# Rewriting a nanobody's grip on a cytidine deaminase, one trial at a time

The target is a cytidine deaminase from Flavobacteriales, and the sequence shown may be one domain of it.

Target: MKKKEINLKFSQGILSEIDQCDQELVNNAIASLKDAYAPYSGFQVGASILLENGEIINGSNQENVAYPSGLCAERVAIFYASSNYPNIRIVKMAISVQAVDFNINDVISPCGACRQVMAEYEENQNHPIQIILHSPNNDILIVDRVQDLLPFMFKSPHLKKH

Starting nanobody, numbered sequentially along the chain: QVQLVESGGGLVQAGGSLRLSCAASESIPDILSMGWFRQAPGPEREFVATIYTDASYRYYRNSVKGRFTISRDNAKNTVYLQMNNMKPEDTAVYYCAASDRLTSDKPERYDYWGQGTQVTVSS

A model of the two together, with the target as the first chain:
């Protein structure tokens, strides 16, 4: 068996240290938090997508009493972007979080289901989507592509028949 | 050793146009962002424009938006800055910069810099 390594590169810092265009996208994600529907968890997520044509698409998590029927903010935003701008590449996504019941001190990454959804769209467009993760204390983590969040994504060319 | 080479600087009348180019050496590995910064008399380099090397994203300082266009020759690691409707306040030394990260307006996120080319806009 051969030993192999994957090296994940990321940037870490605070909101004031990142590129100004990225600060603007994070602020849009923060502004989306108020629109979250989170009566079951109290955990609010806002997402903001920058498209290649300059449009910005926002989303917030939408919970459901049947928990599997809920959508994370990332999926709300990316599905809207794909449906309304089907031929426009996604350049970046910023994600912010807050909770009503506790203080969040660390950057929170997307859940595994949302990582797989984002990875599908990144793969389909043949272009990386930069991910900017923001916490309430303004900590920032940036990865340059979704594949860095999910290096062994579920995919098979044989399953994509159309 | 110089790994980024700027060219195209010079003197131009207000309202005129100038095109800068920057060629990156093949020895710079995996460039993901290239951009232009400028320094007028004073202590700091000012962001002008950046482009991701796959040409998917361009970002501009607000004061040059609509007047300047950054572009890239995909085959040659070369970026261009087309500067139209130039104003006296555009007078500066223009520096090309490159990064192995996707970045835009923070000079400290760029690891490779050119020597600079003078651009002077006369009234």
């Amino acid at each position: 068996m051969k030993k192999k390594e994957i090296n994940l590169k990321f940037s870490q810092g605070i909101l004031s240290e990142i590129d100004q265009c990225d600060q603007e996208l994070v602020n849009n994600a923060i502004a989306s938090l108020k629109d979250a529907y989170a009566p079951y968890s109290g955990f609010q997520v806002g997402a903001s997508i920058l498209l290649e044509n300059g449009e910005i698409i926002n989303g917030s998590n939408q919970e459901n009493v049947a928990y599997p029927s809920g959508l994370c903010a990332e999926r709300v935003a990316i599905f809207y972007a794909s449906s309304n701008y089907p031929n426009i590449r996604i350049v970046k996504m910023a994600i912010s979080v807050q909770a009503v019941d506790f203080n969040i001190n660390d950057v929170i990454s997307p859940c595994g289901a949302c990582r797989q959804v984002m990875a599908e769209y990144e793969e389909n467009q043949n272009h990386p989507i930069q991910i900017i993760l923001h916490s309430p204390n303004n900590d920032i983590l940036i990865v340059d592509r979704v594949q860095d969040l999910l290096p062994f994504m579920f995919k098979s060319p044989h399953l994509k028949k159309h | 050793q110089v790994q980024l080479v700027e060219s195209g600087g010079g003197l131009v009348q207000a309202g005129g146009s100038l095109r800068l180019s920057c060629a990156a050496s093949e020895s710079i590995p995996d460039i993901l962002s290239m951009g232009w910064f400028r320094q007028a008399p004073g202590p700091e380099r000012e962001f002008v424009a950046t482009i991701y090397t796959d040409a998917s994203y361009r970002y501009y300082r607000n004061s040059v938006k609509g007047r300047f266009t950054i572009s890239r020759d995909n085959a040659k690691n070369t970026v261009y800055l087309q500067m139209n409707n130039m104003k006296p306040e555009d007078t500066a030394v223009y520096y090309c910069a490159a990064s192995d990260r996707l970045t835009s307006d923070k000079p400290e996120r760029y690891d490779y810099w050119g020597q600079g080319t003078q651009v002077t806009v006369s009234s």

The structures here are computed models, and every effect on binding is read from a computational interface score, not from an experiment.

## Asp54Gly

What happens when an acidic side chain in CDR2 is removed altogether? In the starting design, the binder's Asp54 hydrogen-bonds to His127, in a loop of the target. Glycine cannot keep any side-chain contact there.

The change is predicted to be very helpful, and it is carried forward. The pose shifts, and Gly54 now uses its backbone to hydrogen-bond to the target's Arg89. Nearby, the binder's Leu32 packs against Pro128 and Tyr52 against Val91, while Ser56 loses its contacts with His127. The likely reason is that the small glycine lets the loop settle differently, with the new contacts outweighing the lost ones.

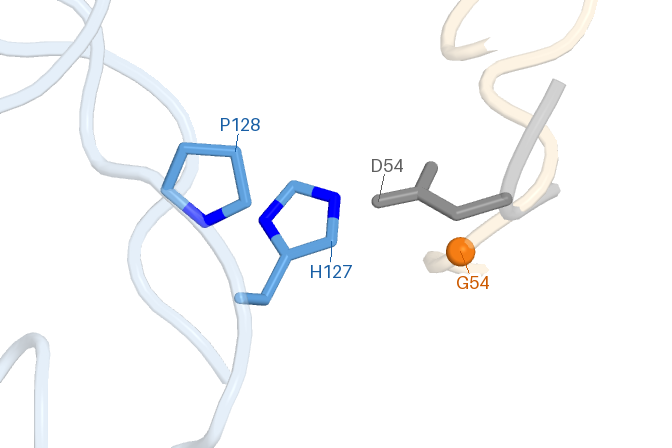
Close-up of Asp54Gly, with the old side chain in gray, the new residue in orange and the target's His127 and Pro128 in blue. Here and below, any dashes link polar atoms that lie close in one sampled model; a bond that most other predictions lack is treated as absent in the text.

## Tyr52Gln and Thr103Ser

Can two polar residues stand in for a CDR2 tyrosine and a CDR3 threonine? In the best design so far, the binder's Tyr52 lies against Val91 and Lys92, on a strand of the target, and also hydrogen-bonds to Lys92. Thr103 hydrogen-bonds to Asp19, in a target loop.

Together, the changes are predicted to destabilize the complex severely, so neither is kept. The model no longer settles on a trustworthy placement, which leaves no new contacts to interpret. Glutamine lacks tyrosine's aromatic ring, which may matter, whereas serine keeps threonine's hydroxyl. Still, this trial alone cannot divide the loss between them.

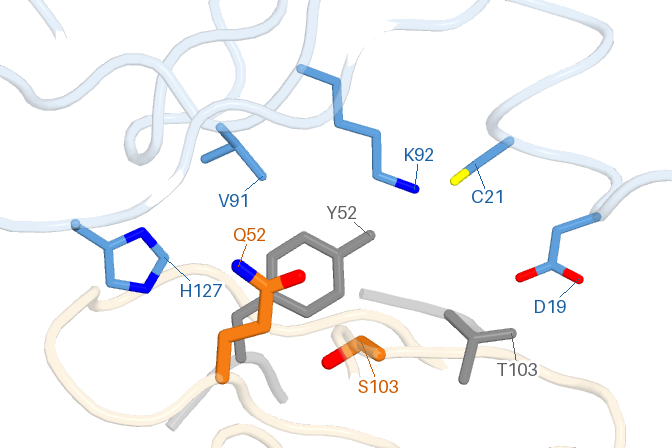
Close-up of Tyr52Gln and Thr103Ser, with the target's Asp19, Cys21, Val91, Lys92 and His127.

## Ala55Tyr and Leu102His

Would a large aromatic residue in CDR2 pair well with a histidine in CDR3? The binder's Ala55 makes small contacts with the target's Glu52 and His127. Leu102 packs against Val91, Lys92, His127 and Gln130, and its backbone hydrogen-bonds to Gln130.

The pair is predicted to be harmful, and the best design so far stays as it was. Tyr55 actually gains contacts: it reaches Arg89 and Val91 as well, and its side chain hydrogen-bonds to Gln125 and to the backbone of Ile90 and Pro128. His102, however, keeps only faint contact with the target. Swapping a greasy side chain for a more polar one may cost more than the tyrosine gains, but the two effects are not separated.

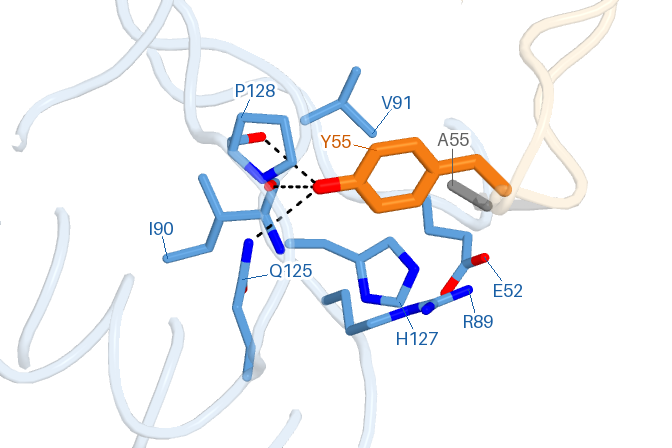
Close-up of Ala55Tyr, with the target's Glu52, Arg89, Ile90, Val91, Gln125, His127 and Pro128.

## Ala55Gly and Tyr59Gln

How much do a small side chain and a second CDR2 tyrosine contribute? Ala55 still touches Glu52 and His127, and the binder's Tyr59 packs against Cys21, in a helix of the target.

This combination is predicted to be strongly harmful, and both changes are dropped. No reliable interface emerges from the model. Glycine removes what little side chain position 55 had, and glutamine replaces an aromatic ring with a polar chain. Either loss could contribute, and nothing here says which one dominates.

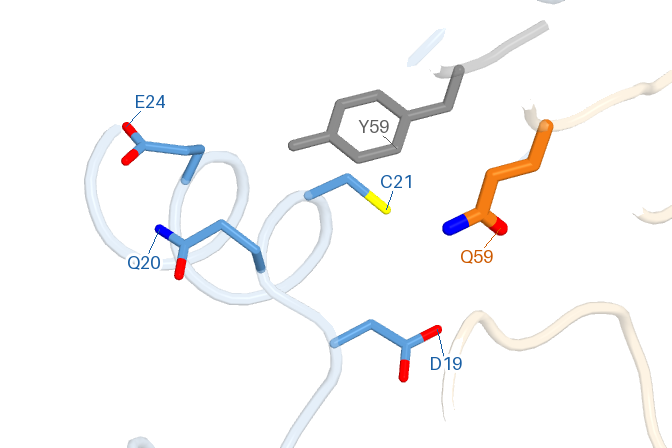
Close-up of Tyr59Gln, with the target's Asp19, Gln20, Cys21 and Glu24.

## Ser56Gly

Does the serine next door need its side chain? At this stage, the contact made by the binder's Ser56 is a hydrogen bond from its backbone to the target's Glu52, on a strand.

The change is predicted to be harmless, with a score about level with the best design so far, so it is not carried forward. Gly56 has no steady contact with the target, yet little seems to be lost. The hydrogen bond at this position therefore probably adds little in this version of the interface.

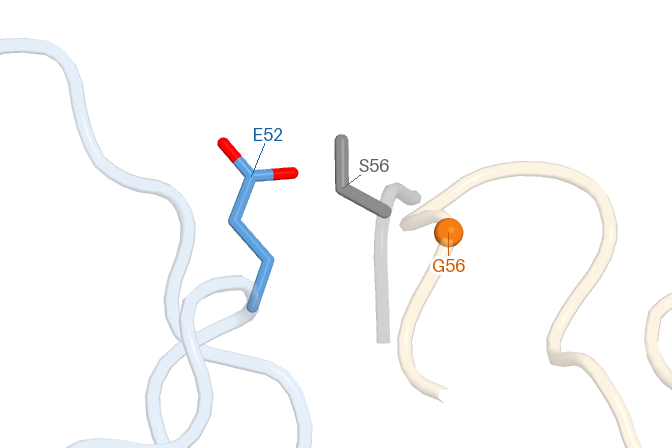
Close-up of Ser56Gly, with the target's Glu52.

## Ala55Val

What does a modest increase in greasy bulk do at position 55? The starting point is again Ala55, resting on Glu52 and His127.

Valine is predicted to stabilize the complex, and it joins the best design so far. Val55 keeps both contacts and adds Arg89, while Ser56 gains side-chain hydrogen bonds to Glu52, including one to its backbone. Leu102 gives up its packing on Val91 and Lys92, so the gain is not free. Valine's extra size probably fills the space beside these target residues better than alanine does.

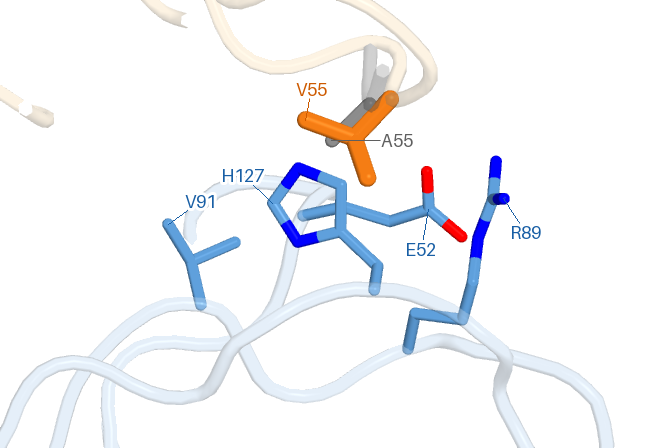
Close-up of Ala55Val, with the target's Glu52, Arg89, Val91 and His127.

## Asp105Gly

Is an acidic residue next to an acidic target residue a liability? In CDR3, the binder's Asp105 sits close to the target's Asp19, like charge near like charge. But it also packs on Asp19 and Gln20, hydrogen-bonds to Asp19 through its backbone, and uses its side chain to hydrogen-bond to the backbone of Gln20.

Removing the side chain is predicted to be harmful, and Asp105 stays. Gly105 makes only slight contact with Asp19. The aspartate's useful contacts appear to outweigh the cost of its awkward charge.

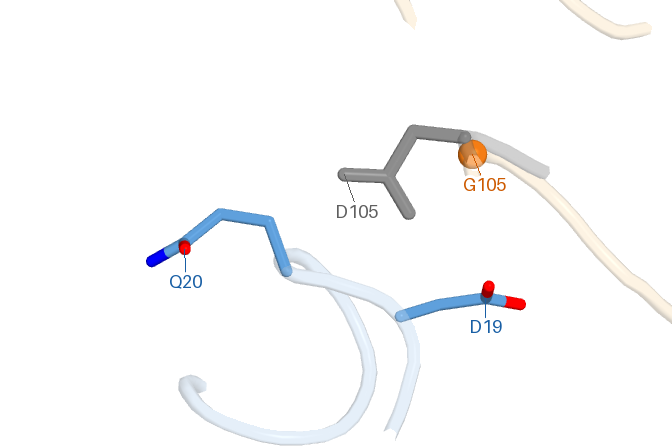
Close-up of Asp105Gly, with the target's Asp19 and Gln20.

## Tyr52Gln

What does the glutamine do at position 52 without a second change beside it? Tyr52 still packs on Val91 and Lys92 and hydrogen-bonds to Lys92.

On its own, the change is predicted to be severely harmful, and it is rejected. Gln52 makes only weak contact with the same two residues, and the neighboring Val55 loses its packing on Glu52 and Arg89. Glutamine can still form hydrogen bonds, so the missing aromatic surface is the likelier problem. This also shows that Tyr52Gln is damaging without any help from Thr103Ser.

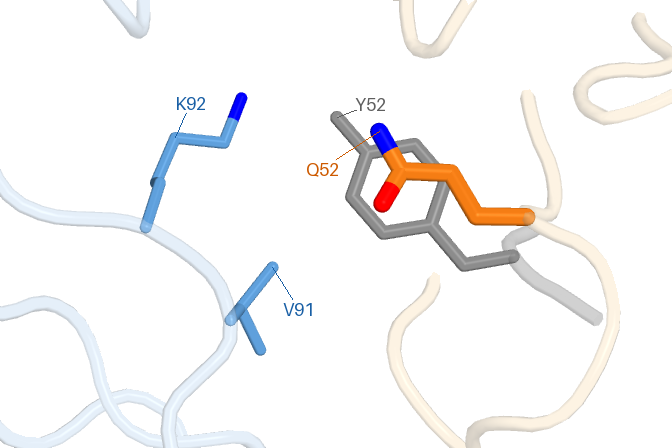
Close-up of Tyr52Gln, with the target's Val91 and Lys92.

## Tyr52Lys

Could a long, positively charged chain replace the same tyrosine? Its partners are unchanged: Val91, and Lys92 with its own positive charge.

Lysine, too, is predicted to destabilize the complex severely, so Tyr52 remains. The model gives no dependable placement for the variant. Like glutamine, lysine lacks the aromatic ring, and it also brings a positive charge toward Lys92, which would be expected to repel it.

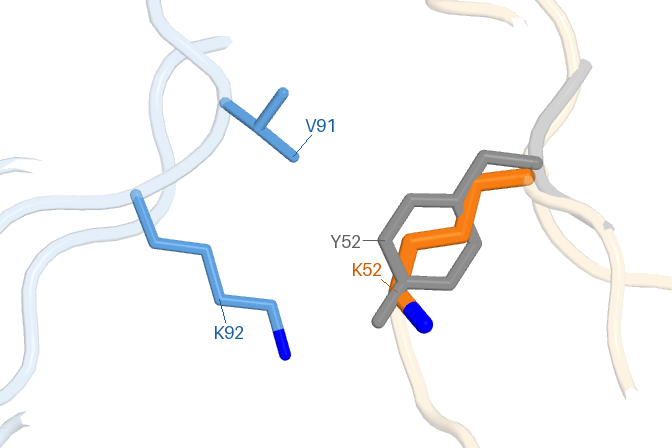
Close-up of Tyr52Lys, laid onto the earlier design's pose, with the target's Val91 and Lys92.

## Val55Gly

Now that valine occupies position 55, what if its side chain is removed? Val55 packs on Glu52, Arg89 and His127.

The change is predicted to be very harmful, and valine is retained. Gly55 has only faint contact with Arg89 and His127. The loss spreads, too: Thr53 no longer makes its backbone hydrogen bond to His127, and Ser56 loses part of its bonding to Glu52. A greasy side chain at position 55 probably helps hold this stretch of CDR2 against the target.

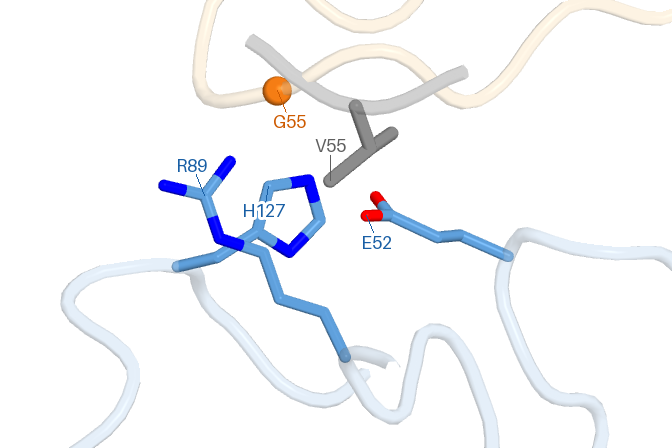
Close-up of Val55Gly, with the target's Glu52, Arg89 and His127.

## Asp105His

If glycine is too little at position 105, would a ring without the negative charge do better? Asp105 still packs on Asp19 and Gln20 and hydrogen-bonds to the backbone of each chain's neighbor at Gln20, as well as to Asp19 through its own backbone. That is, its side chain bonds to the backbone of the target's Gln20, and its backbone bonds to the target's Asp19.

Histidine is predicted to be strongly harmful, and the aspartate stays. His105 keeps the packing and the backbone hydrogen bond to Asp19, but not the side-chain bond to Gln20. Ser56, in CDR2, also loses a hydrogen bond to Glu52. The bond to Gln20 is lost with glycine as well, so it may be part of what aspartate offers. The contacts do not explain why histidine fares worse than glycine.

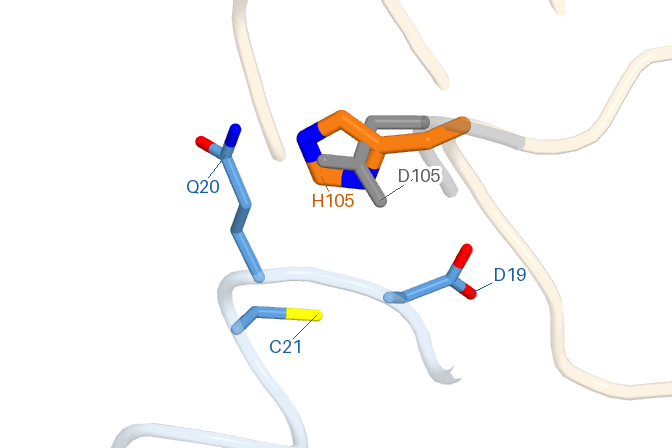
Close-up of Asp105His, with the target's Asp19, Gln20 and Cys21.

## Asp100Val and Leu102Asn

What if CDR3 trades a charge for grease at one position and grease for polarity at another? The binder's Asp100 forms a salt bridge with the target's Lys9. Leu102 packs on His127 and Gln130, and its backbone hydrogen-bonds to Gln130.

The pair is predicted to destabilize the complex severely, and neither change is kept. The model finds no convincing pose. Valine cannot form a salt bridge with Lys9, and asparagine is a poor substitute for leucine's greasy surface. Both losses are plausible causes, but they remain entangled.

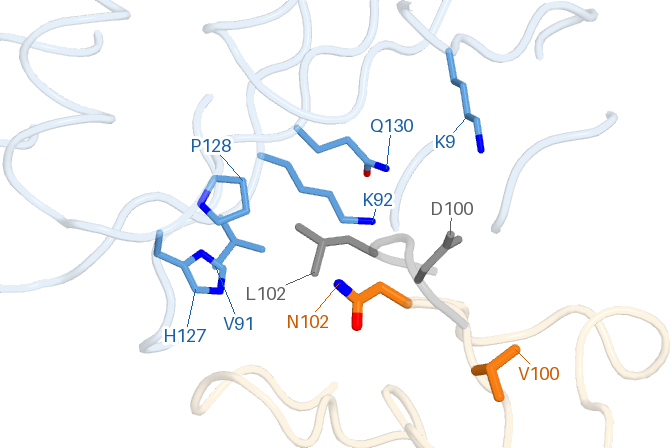
Close-up of Asp100Val and Leu102Asn, with the target's Lys9, Val91, Lys92, His127, Pro128 and Gln130.

## Thr53Ile and Arg101Thr

Can a greasier CDR2 residue be combined with a smaller, uncharged one in CDR3? Thr53 hydrogen-bonds to the target's His127 through its backbone. Arg101 hydrogen-bonds to Ser11 and both packs on and forms a salt bridge with Asp144.

Together, the changes are predicted to be helpful, and both are carried forward. Ile53 keeps the backbone bond, while Thr101 hydrogen-bonds to Gln130 and Asp144. Elsewhere, Leu102 gains a backbone bond to Lys92, and the binder's Arg109 takes up a hydrogen bond to Ser11. These new bonds may make up for the lost salt bridge, though the share owed to each change is unknown.

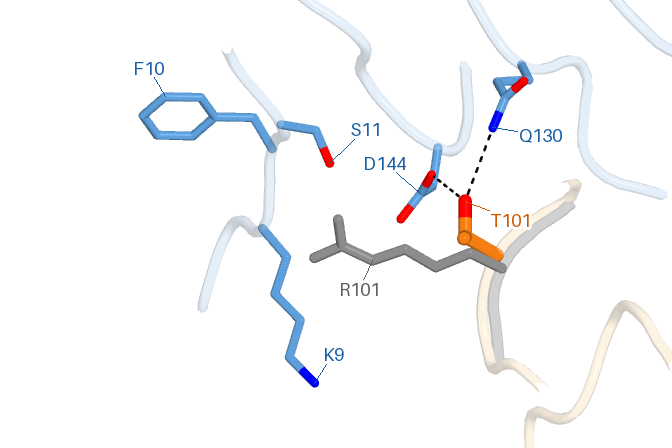
Close-up of Arg101Thr, with the target's Lys9, Phe10, Ser11, Gln130 and Asp144.

## Tyr57Arg

Might arginine find a charged partner where a CDR2 tyrosine now sits? Tyr57 packs on the target's Leu50, Glu52 and Gly54.

The change is predicted to be severely harmful, and tyrosine stays. Arg57 does find a partner, forming a salt bridge with Glu24, and it also hydrogen-bonds to the backbone of Gly54 and packs on Ile56. But the pose shifts: Tyr52 loses its packing on Val91 and its hydrogen bond to Lys92, and Leu32 loses Pro128. The new salt bridge probably does not repay the contacts given up elsewhere.

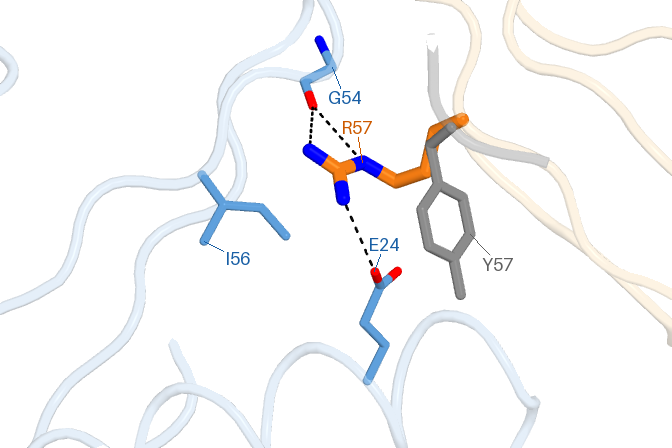
Close-up of Tyr57Arg, with the old binder laid onto the new pose and the target's Glu24, Gly54 and Ile56.

## Val55Gln

Would a longer, polar side chain suit position 55? Val55 packs on Glu52, Arg89 and His127.

Glutamine is predicted to be very harmful, and valine is kept. Gln55 packs on Val91 and His127 and hydrogen-bonds to His127, but it leaves Glu52 and Arg89. Backbone bonds from Ile53 to His127 and from Leu102 to Lys92 disappear as well. The added polarity seems to be a poor exchange for valine's compact, greasy surface.

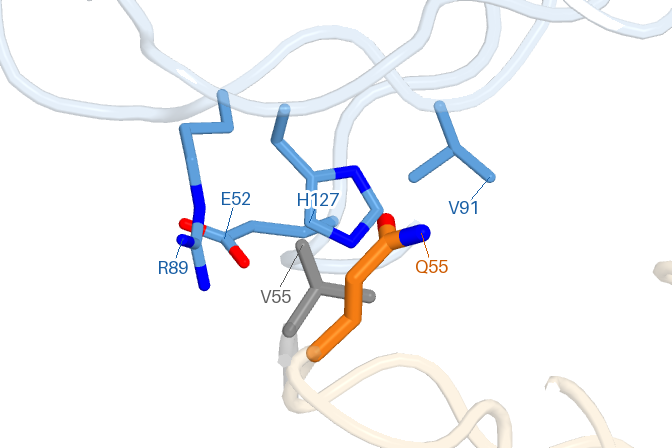
Close-up of Val55Gln, with the target's Glu52, Arg89, Val91 and His127.

## Ser56Gly and Arg109Lys

Does Ser56Gly behave the same way now, alongside a swap of one positive charge for another? Ser56 now bonds to Glu52 through both its backbone and its side chain, and Arg109 hydrogen-bonds to the target's Ser11.

The pair is predicted to be harmful, and both changes are left out. Gly56 has no lasting contact with the target, and Lys109 only grazes Ser11. Ser56Gly was harmless in an earlier version, but there the serine had fewer bonds to lose. The loss may come from either position or both.

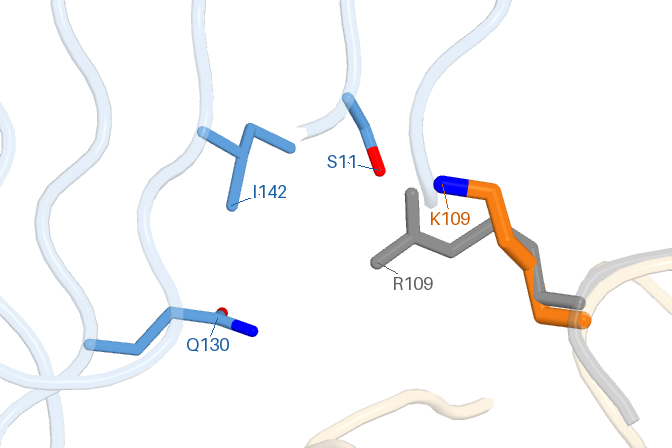
Close-up of Arg109Lys, with the target's Ser11, Gln130 and Ile142.

The best design overall carries Thr53Ile, Asp54Gly, Ala55Val and Arg101Thr, and is predicted to bind far better than the starting nanobody.

Final design: QVQLVESGGGLVQAGGSLRLSCAASESIPDILSMGWFRQAPGPEREFVATIYIGVSYRYYRNSVKGRFTISRDNAKNTVYLQMNNMKPEDTAVYYCAASDTLTSDKPERYDYWGQGTQVTVSS

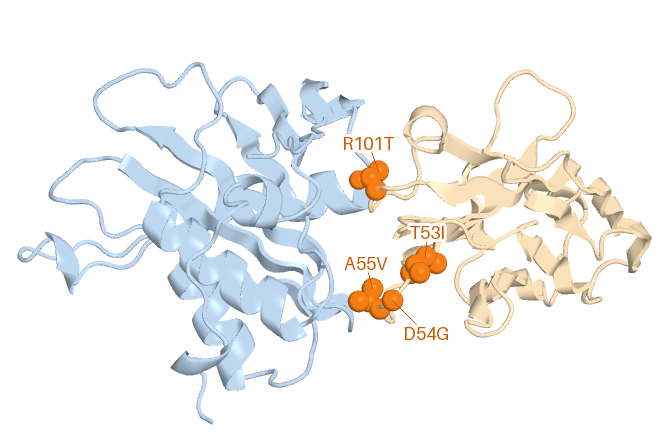
The whole final complex, with the target in pale blue, the binder in pale orange and the side chains that differ from the start as orange spheres.

## What this target wants from a binder

The predictions favor a CDR2 that is aromatic and greasy at a few precise points. Position 52 wants tyrosine against the target's Val91 and Lys92; glutamine and lysine both fail badly there. Position 57 also favors tyrosine over arginine, even though arginine finds a salt bridge. Position 55 wants a compact, greasy side chain beside Glu52, Arg89 and His127: valine improves on alanine, while glycine and glutamine are both costly. At position 54, glycine is far better than aspartate, the only alternative seen.

In CDR3, position 105 favors aspartate, despite its closeness to the target's Asp19. Neither removing the side chain nor replacing it with histidine helps, so a nearby like charge is not reason enough to change a residue that makes other good contacts.

Other lessons are less certain. Keeping Leu102 greasy and Asp100 acidic, opposite Lys9, looks prudent, but each was changed only alongside another residue. The same doubt covers Tyr59, Thr103 and Arg109, as well as the individual shares of Thr53Ile and Arg101Thr in their joint gain. Ser56 seems dispensable in one version of the interface and perhaps less so in a later one.

What to avoid, then, is trading well-packed aromatic or greasy side chains for polar or charged ones merely to gain a new bond. In these models, such a bond rarely makes up for the contacts lost around it.